# Side-chain swaps in a minibinder against an archaeal Roadblock/LAMTOR2 protein

The site on this Roadblock/LAMTOR2 domain-containing protein, from a Thorarchaeota archaeon, poses a mixed chemical problem. A helical face of aromatic and aliphatic side chains lies between an acidic loop and the edge of a sheet, so a binder must cover nonpolar surface while accommodating nearby charges and backbone groups. All structures and binding outcomes here come from computation, and none has been measured.

Target sequence: MIQSVYVVNERGETLAAVPIGEFQMDEVLFGGFLSAIQMYSQRLSGKDLKELTLENYRMIISKTDRVFLVTIHDIKDKNAPDLNEKLSKLVEGTLGEIITDETIELIKASATEVSGGVKRATEWASKML

Starting binder, 82 residues: MKFTKKQKKDIDKYIGIILLLFYQDTGIKEISVKDFVKKVIDDPNVPEQLKDFVKSTKDYIKDITVYYYDKNGKKETVKFSN

Here is the predicted structure of the unmutated complex.
Amino acid sequence: MIQSVYVVNERGETLAAVPIGEFQMDEVLFGGFLSAIQMYSQRLSGKDLKELTLENYRMIISKTDRVFLVTIHDIKDKNAPDLNEKLSKLVEGTLGEIITDETIELIKASATEVSGGVKRATEWASKML
Amino acid sequence: MKFTKKQKKDIDKYIGIILLLFYQDTGIKEISVKDFVKKVIDDPNVPEQLKDFVKSTKDYIKDITVYYYDKNGKKETVKFSN
């Protein structure tokens, strides 16, 4: 089960934060932290960090068009790589600029795959008014 | 730097990630919090932003155990110890 989604540019700015489940990381700190751990990974191996496991959670980090698309999943989520790839396509063309509200809503819908999503009172969407 | 109540709950998550990368850097699987802070600050591979974070959070770091799965699916640990 996916827990959260973050979109972070190369400058370490969190462009979007989408809470879904109970495992969250603070969005104010997240972007700068991700930038710093990518720098650390680059120094150690010459490559960006693409995945890590923390306790019962799995973090997947993909990069497209100068943004990182980060998803956090329950460790048992077998669809995690495929879902991360699917969501990364939604942020293609961003180039480190701005994530629109429409794109955020697409991320939420795609991440949850809510069959009754329009009717389950995604309290989430109603709170964004 | 003063952390909000919400941010304090997340300190262990961020420190856990740093501990995993530090293991990849040094090979150290078990270390005291005190020695971890000192070694991170002195390690030229560690970015200054992470050193600053560790310095700012050192009094909030609790003993944690971080689990990861190697390429064979075997569960491994990296942890703080006294």

The binder lays its first helix across target Met25, Phe33, Ile37 and Tyr40. A loop and its third helix also reach Tyr40, and its second strand runs beside target Thr53 to Glu55. Each mutant is built on and compared with the reference, the best design up to that point. Swapped residues belong to the binder, and the residues they contact belong to the target.

1. Lys13Gly/Leu21Ala alters the first helix, where Lys13 lies against Phe23 and Met25 and hydrogen-bonds to the Gln24 backbone, and Leu21 contacts Ile37, Tyr40 and Leu49. Under these swaps, predicted binding is far worse. The mutant has no reliable placement on the target. Both swaps strip away nonpolar surface, and glycine may also weaken the helix.

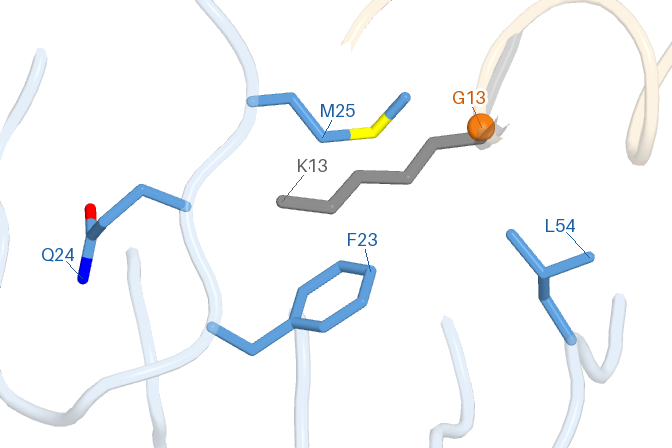
Lys13Gly is overlaid on the reference pose near target Phe23, Gln24, Met25 and Leu54, with the old side chain gray, the new one orange and target residues blue. These views use one predicted model apiece and draw its polar contacts as dashes; a bond that most other predictions lack is treated as absent in the text.

2. Asn45Asp/Tyr67Glu replaces a loop asparagine, which touches Leu44 and bonds through its backbone to Arg43, and a strand tyrosine resting on Glu55. With this pair present, the binder's hold is expected to loosen. Asp45 keeps the backbone bond but leaves Leu44, Glu67 only grazes Thr53 to Asn56, and binder Lys6 loses its salt bridge to target Glu27. Placing an acid near Glu55 may contribute.

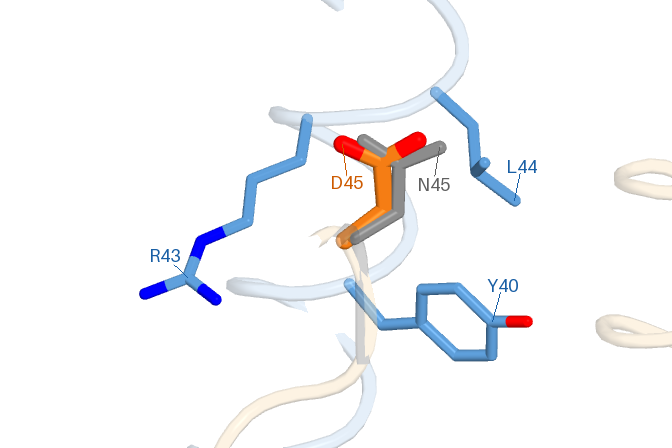
Asn45Asp is shown with target Tyr40, Arg43 and Leu44.

3. In Gln7Met/Ile17Lys/Gln49Lys, the original Gln7 contacts Asp26 and Leu29, Ile17 sits among Met25, Phe33, Ile37 and Leu52, and Gln49 touches Ala36. For the complex, the mutant is predicted to be strongly affinity-reducing. No dependable binding arrangement emerges. Burying a lysine charge in the nonpolar surroundings of position 17 is the likeliest cause, though that swap is not isolated.

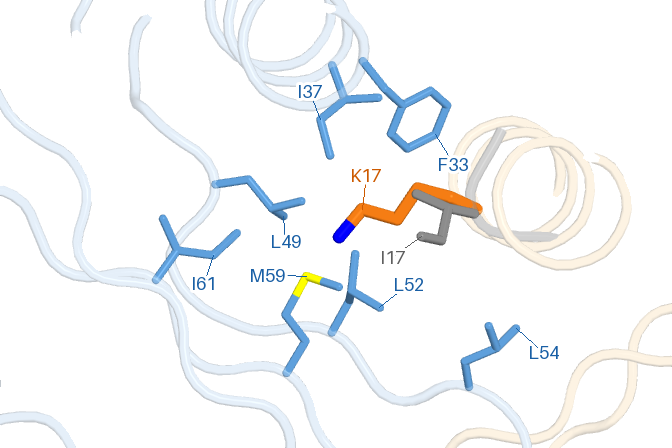
Ile17Lys is overlaid on the reference pose among target Phe33, Ile37, Leu49, Leu52, Leu54, Met59 and Ile61.

4. Lys6Glu/Asp25Gln changes the lysine paired with Glu27 and an aspartate that hydrogen-bonds to Tyr40 while lying against Tyr40 and Leu44. The computed outcome for target engagement is a loss. Glu6 makes no lasting contact, and Gln25 retains the hydrogen bond and Leu44 but no longer packs against Tyr40. Charge reversal near Glu27 and a looser fit at Tyr40 are both plausible costs.

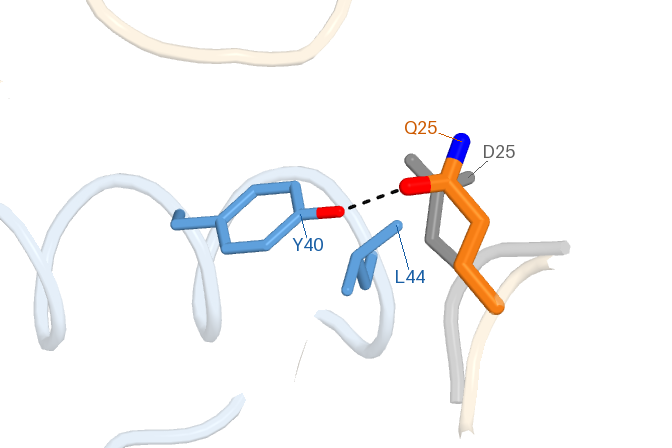
Asp25Gln is shown with target Tyr40 and Leu44.

5. Asp43Glu/Asn45Phe alters the loop, where Asp43 skims Tyr40 and Asn45 meets Arg43 and Leu44. According to the structural model, the pair sharply decreases binding. The binder's position becomes uncertain, so contacts offer no explanation. Asparagine often supports tight turns, and a phenylalanine might distort this one.

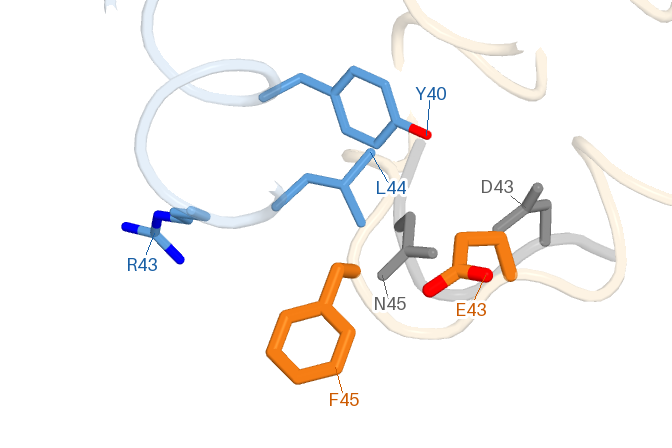
Asn45Phe and Asp43Glu are shown with target Tyr40, Arg43 and Leu44.

6. Gly16Ala/Phe80Ile replaces a first-helix glycine that just reaches Leu54 and a third-strand phenylalanine with no persistent target contact. Under these swaps, predicted binding is better, and the mutant becomes the reference. Ala16 remains marginal to Leu54, Ile80 stays off the interface, and binder Leu21 loses target Leu49. The contacts do not explain the gain, but alanine favors helices and isoleucine favors strands, so the fold may be steadier.

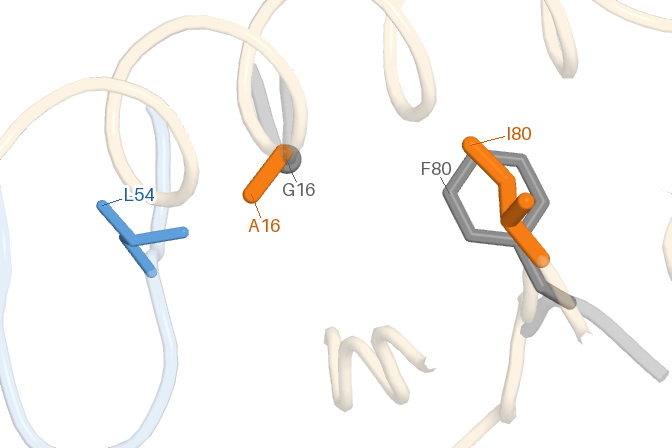
Gly16Ala and Phe80Ile are shown with target Leu54.

7. In Gln7Arg/Tyr69His, the reference Gln7 hydrogen-bonds to Asp26 and lies against it and Leu29, while Tyr69 rests on Thr53. With both swaps present, the binder's hold is expected to stay about the same, and the reference is retained. Arg7 keeps only Leu29, and His69 disengages. Binder Asp10 and Ile17 also leave target Met25, and the Lys6 salt bridge disappears. These contacts appear dispensable in this setting.

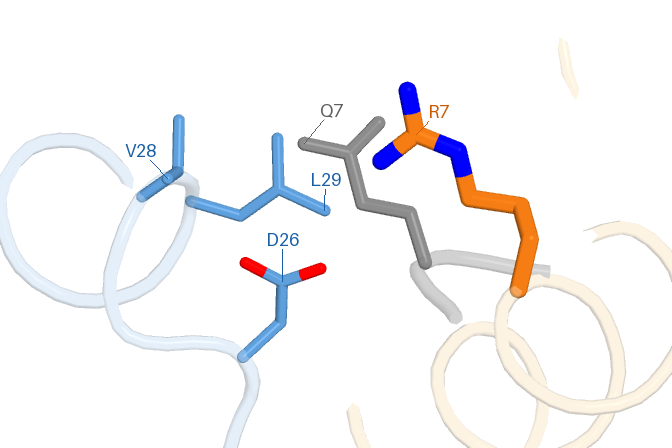
Gln7Arg is shown with target Asp26, Val28 and Leu29.

8. Phe3Gln/Leu21Phe/Tyr69Leu removes side chains that contact, respectively, Leu29, the Ile37 and Tyr40 pair, and Thr53. In the modelled complex, this is a strongly affinity-reducing combination. Phe21 adds Leu49, Leu69 shifts to Ile75, and binder Phe22 and Asp43 engage target Tyr40. At the other end, Gln3 and binder Gln7 lose their contacts. The larger ring at position 21 may tilt the helix, or the loss of Phe3 may release its start.

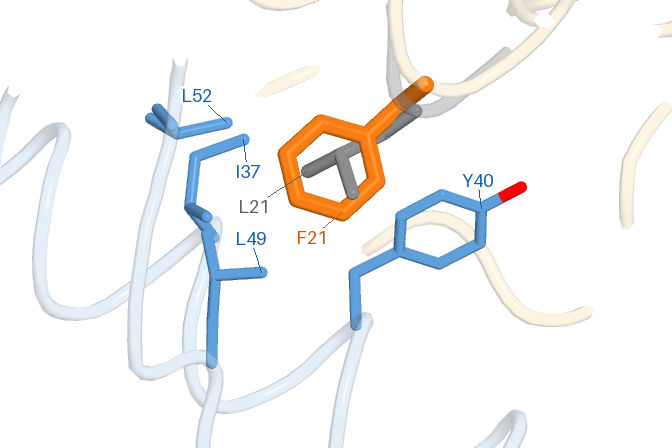
Leu21Phe is shown with target Ile37, Tyr40, Leu49 and Leu52.

9. Ala16Ser/Ile17Glu/Leu21His changes the middle of the first helix, where Ala16 brushes Leu54, Ile17 meets Met25, Phe33, Ile37 and Leu52, and Leu21 covers Ile37 and Tyr40. The predicted outcome for engagement is a large loss. The mutant cannot be placed with confidence. Polar groups here would probably shed water without finding bonding partners, which is consistent with the result for Lys17.

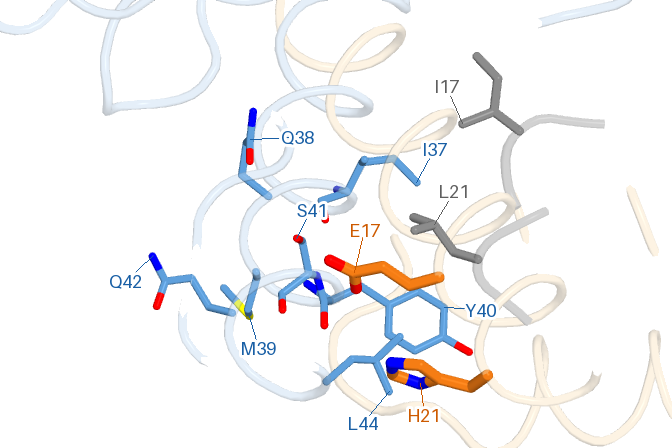
Ile17Glu and Leu21His are overlaid on the reference pose beside target Ile37 to Gln42 and Leu44.

10. In Asp10Gln/Leu20Ile/Val46Ile, the original Asp10 contacts Met25 and Asp26 and bonds to the Asp26 backbone, with the two acids close together. Leu20 grazes Thr53, and Val46 lies on Tyr40. According to the model, the swaps increase binding, and this mutant becomes the reference. Gln10 keeps the aspartate's contacts and adds a hydrogen bond to the Gln24 backbone. Ile20 brushes Leu52 and Thr53, and Ile46 stays on Tyr40. The gain comes despite lost contacts from binder Lys6, Tyr14 and Ile17 to target Glu27, Phe30 and Met25, respectively. Relief of charge repulsion is a plausible reason, although the isoleucines may share the credit.

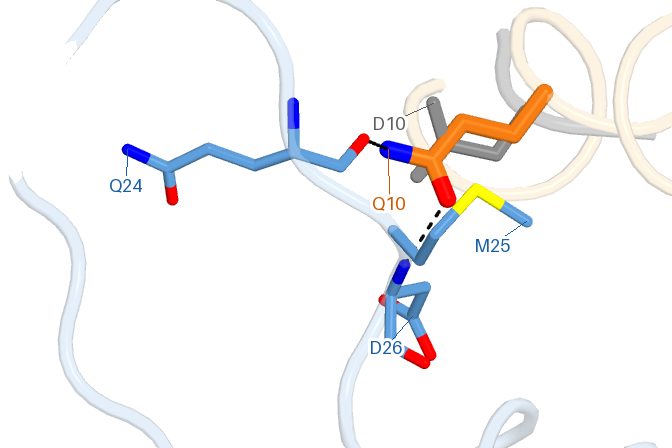
Asp10Gln is shown with target Gln24, Met25 and Asp26.

11. Ile18Phe/Leu21Tyr puts aromatic rings in place of Ile18, which contacts Phe33, and Leu21, which contacts Ile37 and Tyr40. Under this pair, computed binding is far worse. Phe18 moves to Ile37 and Tyr40, Tyr21 extends to Ser41, Leu44 and Leu49, and binder Phe53 reaches target Phe33. As with Phe21, a broader footprint accompanies a poorer prediction, suggesting that the rings disturb a close fit.

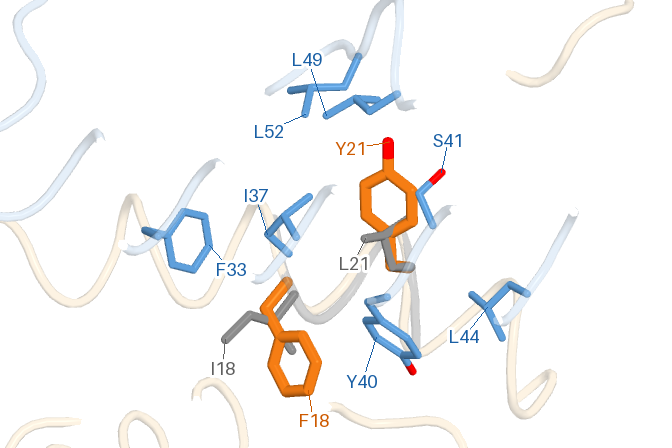
Leu21Tyr and Ile18Phe are shown with target Phe33, Ile37, Tyr40, Ser41, Leu44, Leu49 and Leu52.

12. In Ile20Leu/Leu50Phe/Tyr67Phe, the reference Ile20 and Tyr67 lightly touch the target strand, while Leu50 of the third helix sits among Phe33, Ala36, Ile37 and Tyr40. With these swaps present, the hold is expected to loosen greatly. Leu20 settles on Leu52, Phe67 on Glu55, and Phe50 keeps the leucine's partners. Binder Asn45 and Pro47 lose target Leu44 and Arg43, so the bulkier Phe50 may displace the preceding loop.

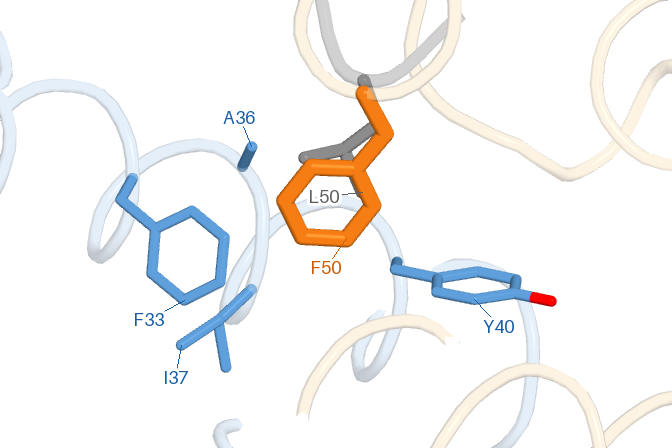
Leu50Phe is shown with target Phe33, Ala36, Ile37 and Tyr40.

13. Leu21Thr/Leu50Asn replaces the leucines that share Ile37 and Tyr40, with Leu50 also covering Phe33 and Ala36. For the complex, the mutant is predicted to be strongly affinity-reducing. It yields no credible docked structure. Smaller, polar side chains probably leave this nonpolar face poorly covered, and together with the aromatic mutants this suggests a narrow preference for size and shape.

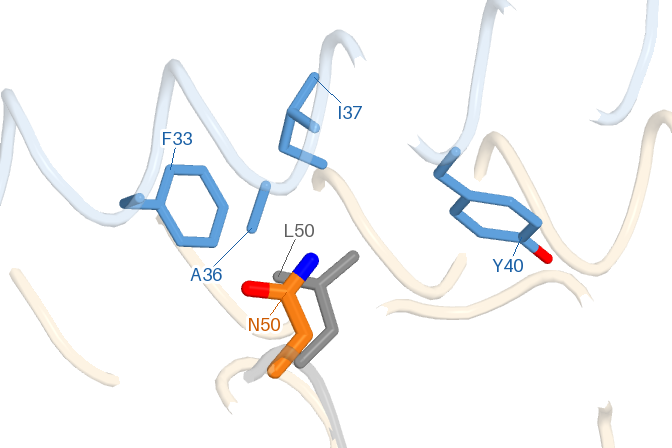
Leu50Asn is overlaid on the reference pose with target Phe33, Ala36, Ile37 and Tyr40.

14. In Gln7Trp/Phe22Val/Tyr67Phe, the original Gln7 bonds to Asp26 and touches Leu29, Phe22 skims Tyr40, and Tyr67 skims Thr53 and Glu55. The modelled outcome for engagement is a large loss. Trp7 keeps only Leu29, Val22 stays marginal, and Phe67 gains a backbone-to-backbone bond with Glu55. Binder Ile17, Asp25 and Pro47 lose packing against target Ile37, Tyr40 and Arg43, respectively. Arg7 also gave up Asp26 without evident cost, so this wider shift is the likelier explanation.

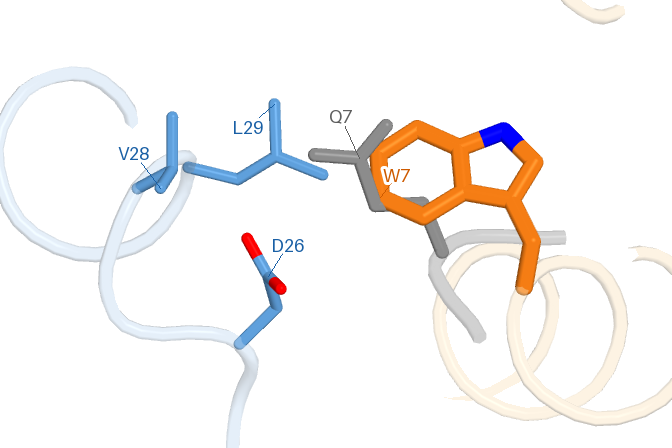
Gln7Trp is shown with target Asp26, Val28 and Leu29.

15. Gln10Glu/Asn45Asp converts amides to acids, where Gln10 bonds to the Gln24 and Asp26 backbone and contacts Met25, and Asn45 touches Leu44. According to the model, the pair decreases binding. Asp45 keeps Leu44, but Glu10 only grazes Gln24, and binder Gln7 loses target Asp26. Glutamate lacks the amide's hydrogen-bond donor and is probably repelled by Asp26. Asn45Asp also appears in mutant 2, however, and may contribute.

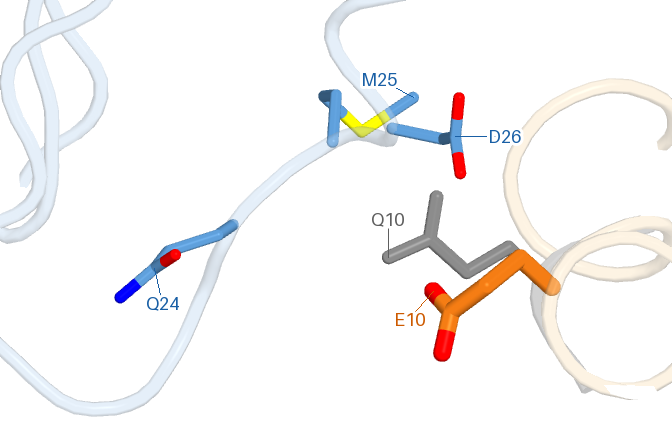
Gln10Glu is shown with target Gln24, Met25 and Asp26.

16. In Gln7Met/Lys13Arg/Ile17Val, the reference Gln7 contacts Asp26 and Leu29, Lys13 contacts Phe23, Met25 and the Gln24 backbone, and Ile17 contacts Phe33, Ile37 and Leu52. Under these swaps, predicted binding is worse. Met7 disengages, Arg13 loses only Met25, and Val17 keeps its partners and adds Leu54. Reduced coverage around the acidic loop may be responsible. The decline is milder than in the mutants with a charge at position 17, perhaps because valine remains nonpolar.

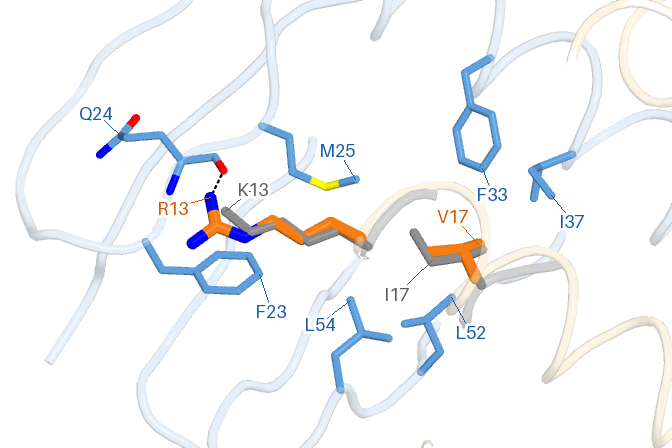
Ile17Val and Lys13Arg are shown with target Phe23, Gln24, Met25, Phe33, Ile37, Leu52 and Leu54.

The best design overall is mutant 10, which carries Asp10Gln/Gly16Ala/Leu20Ile/Val46Ile/Phe80Ile relative to the start. It is predicted to bind better than the starting design, and its interface is modelled with confidence.

Final sequence: MKFTKKQKKQIDKYIAIILILFYQDTGIKEISVKDFVKKVIDDPNIPEQLKDFVKSTKDYIKDITVYYYDKNGKKETVKISN

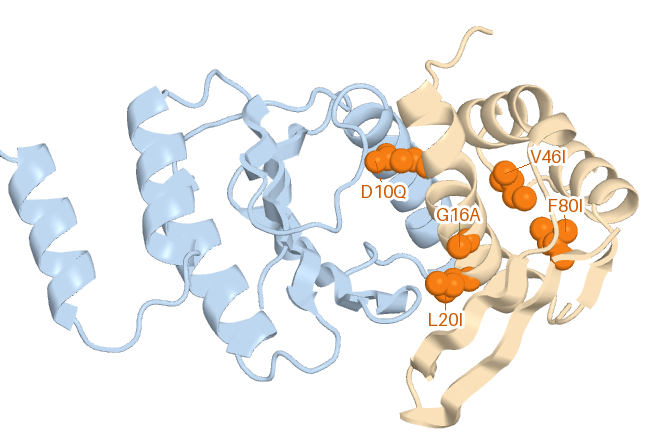
The whole final complex is shown with the target pale blue, the binder pale orange and the side chains that differ from the start as orange spheres.

Because every mutant combines swaps, preferences at single positions remain inferences. The predictions favor a core of medium-sized aliphatic side chains, with binder Ile17, Ile18, Leu21 and Leu50 covering target Phe33, Ala36, Ile37, Tyr40 and Leu52. Binder Tyr14, never varied, extends this core toward target Met25, Leu29 and Phe30, while binder Asp25, Ile46 and Pro47 surround target Tyr40. At the acidic target loop, the predictions favor a neutral amide at binder position 10 and lysine at 13, both able to donate hydrogen bonds to the backbone. They also favor alanine at 16 and keeping asparagine at 45. They disfavor charged or polar residues in the core, aromatic rings at 18, 21 and 50, and acids facing target Asp26, Glu27 or Glu55.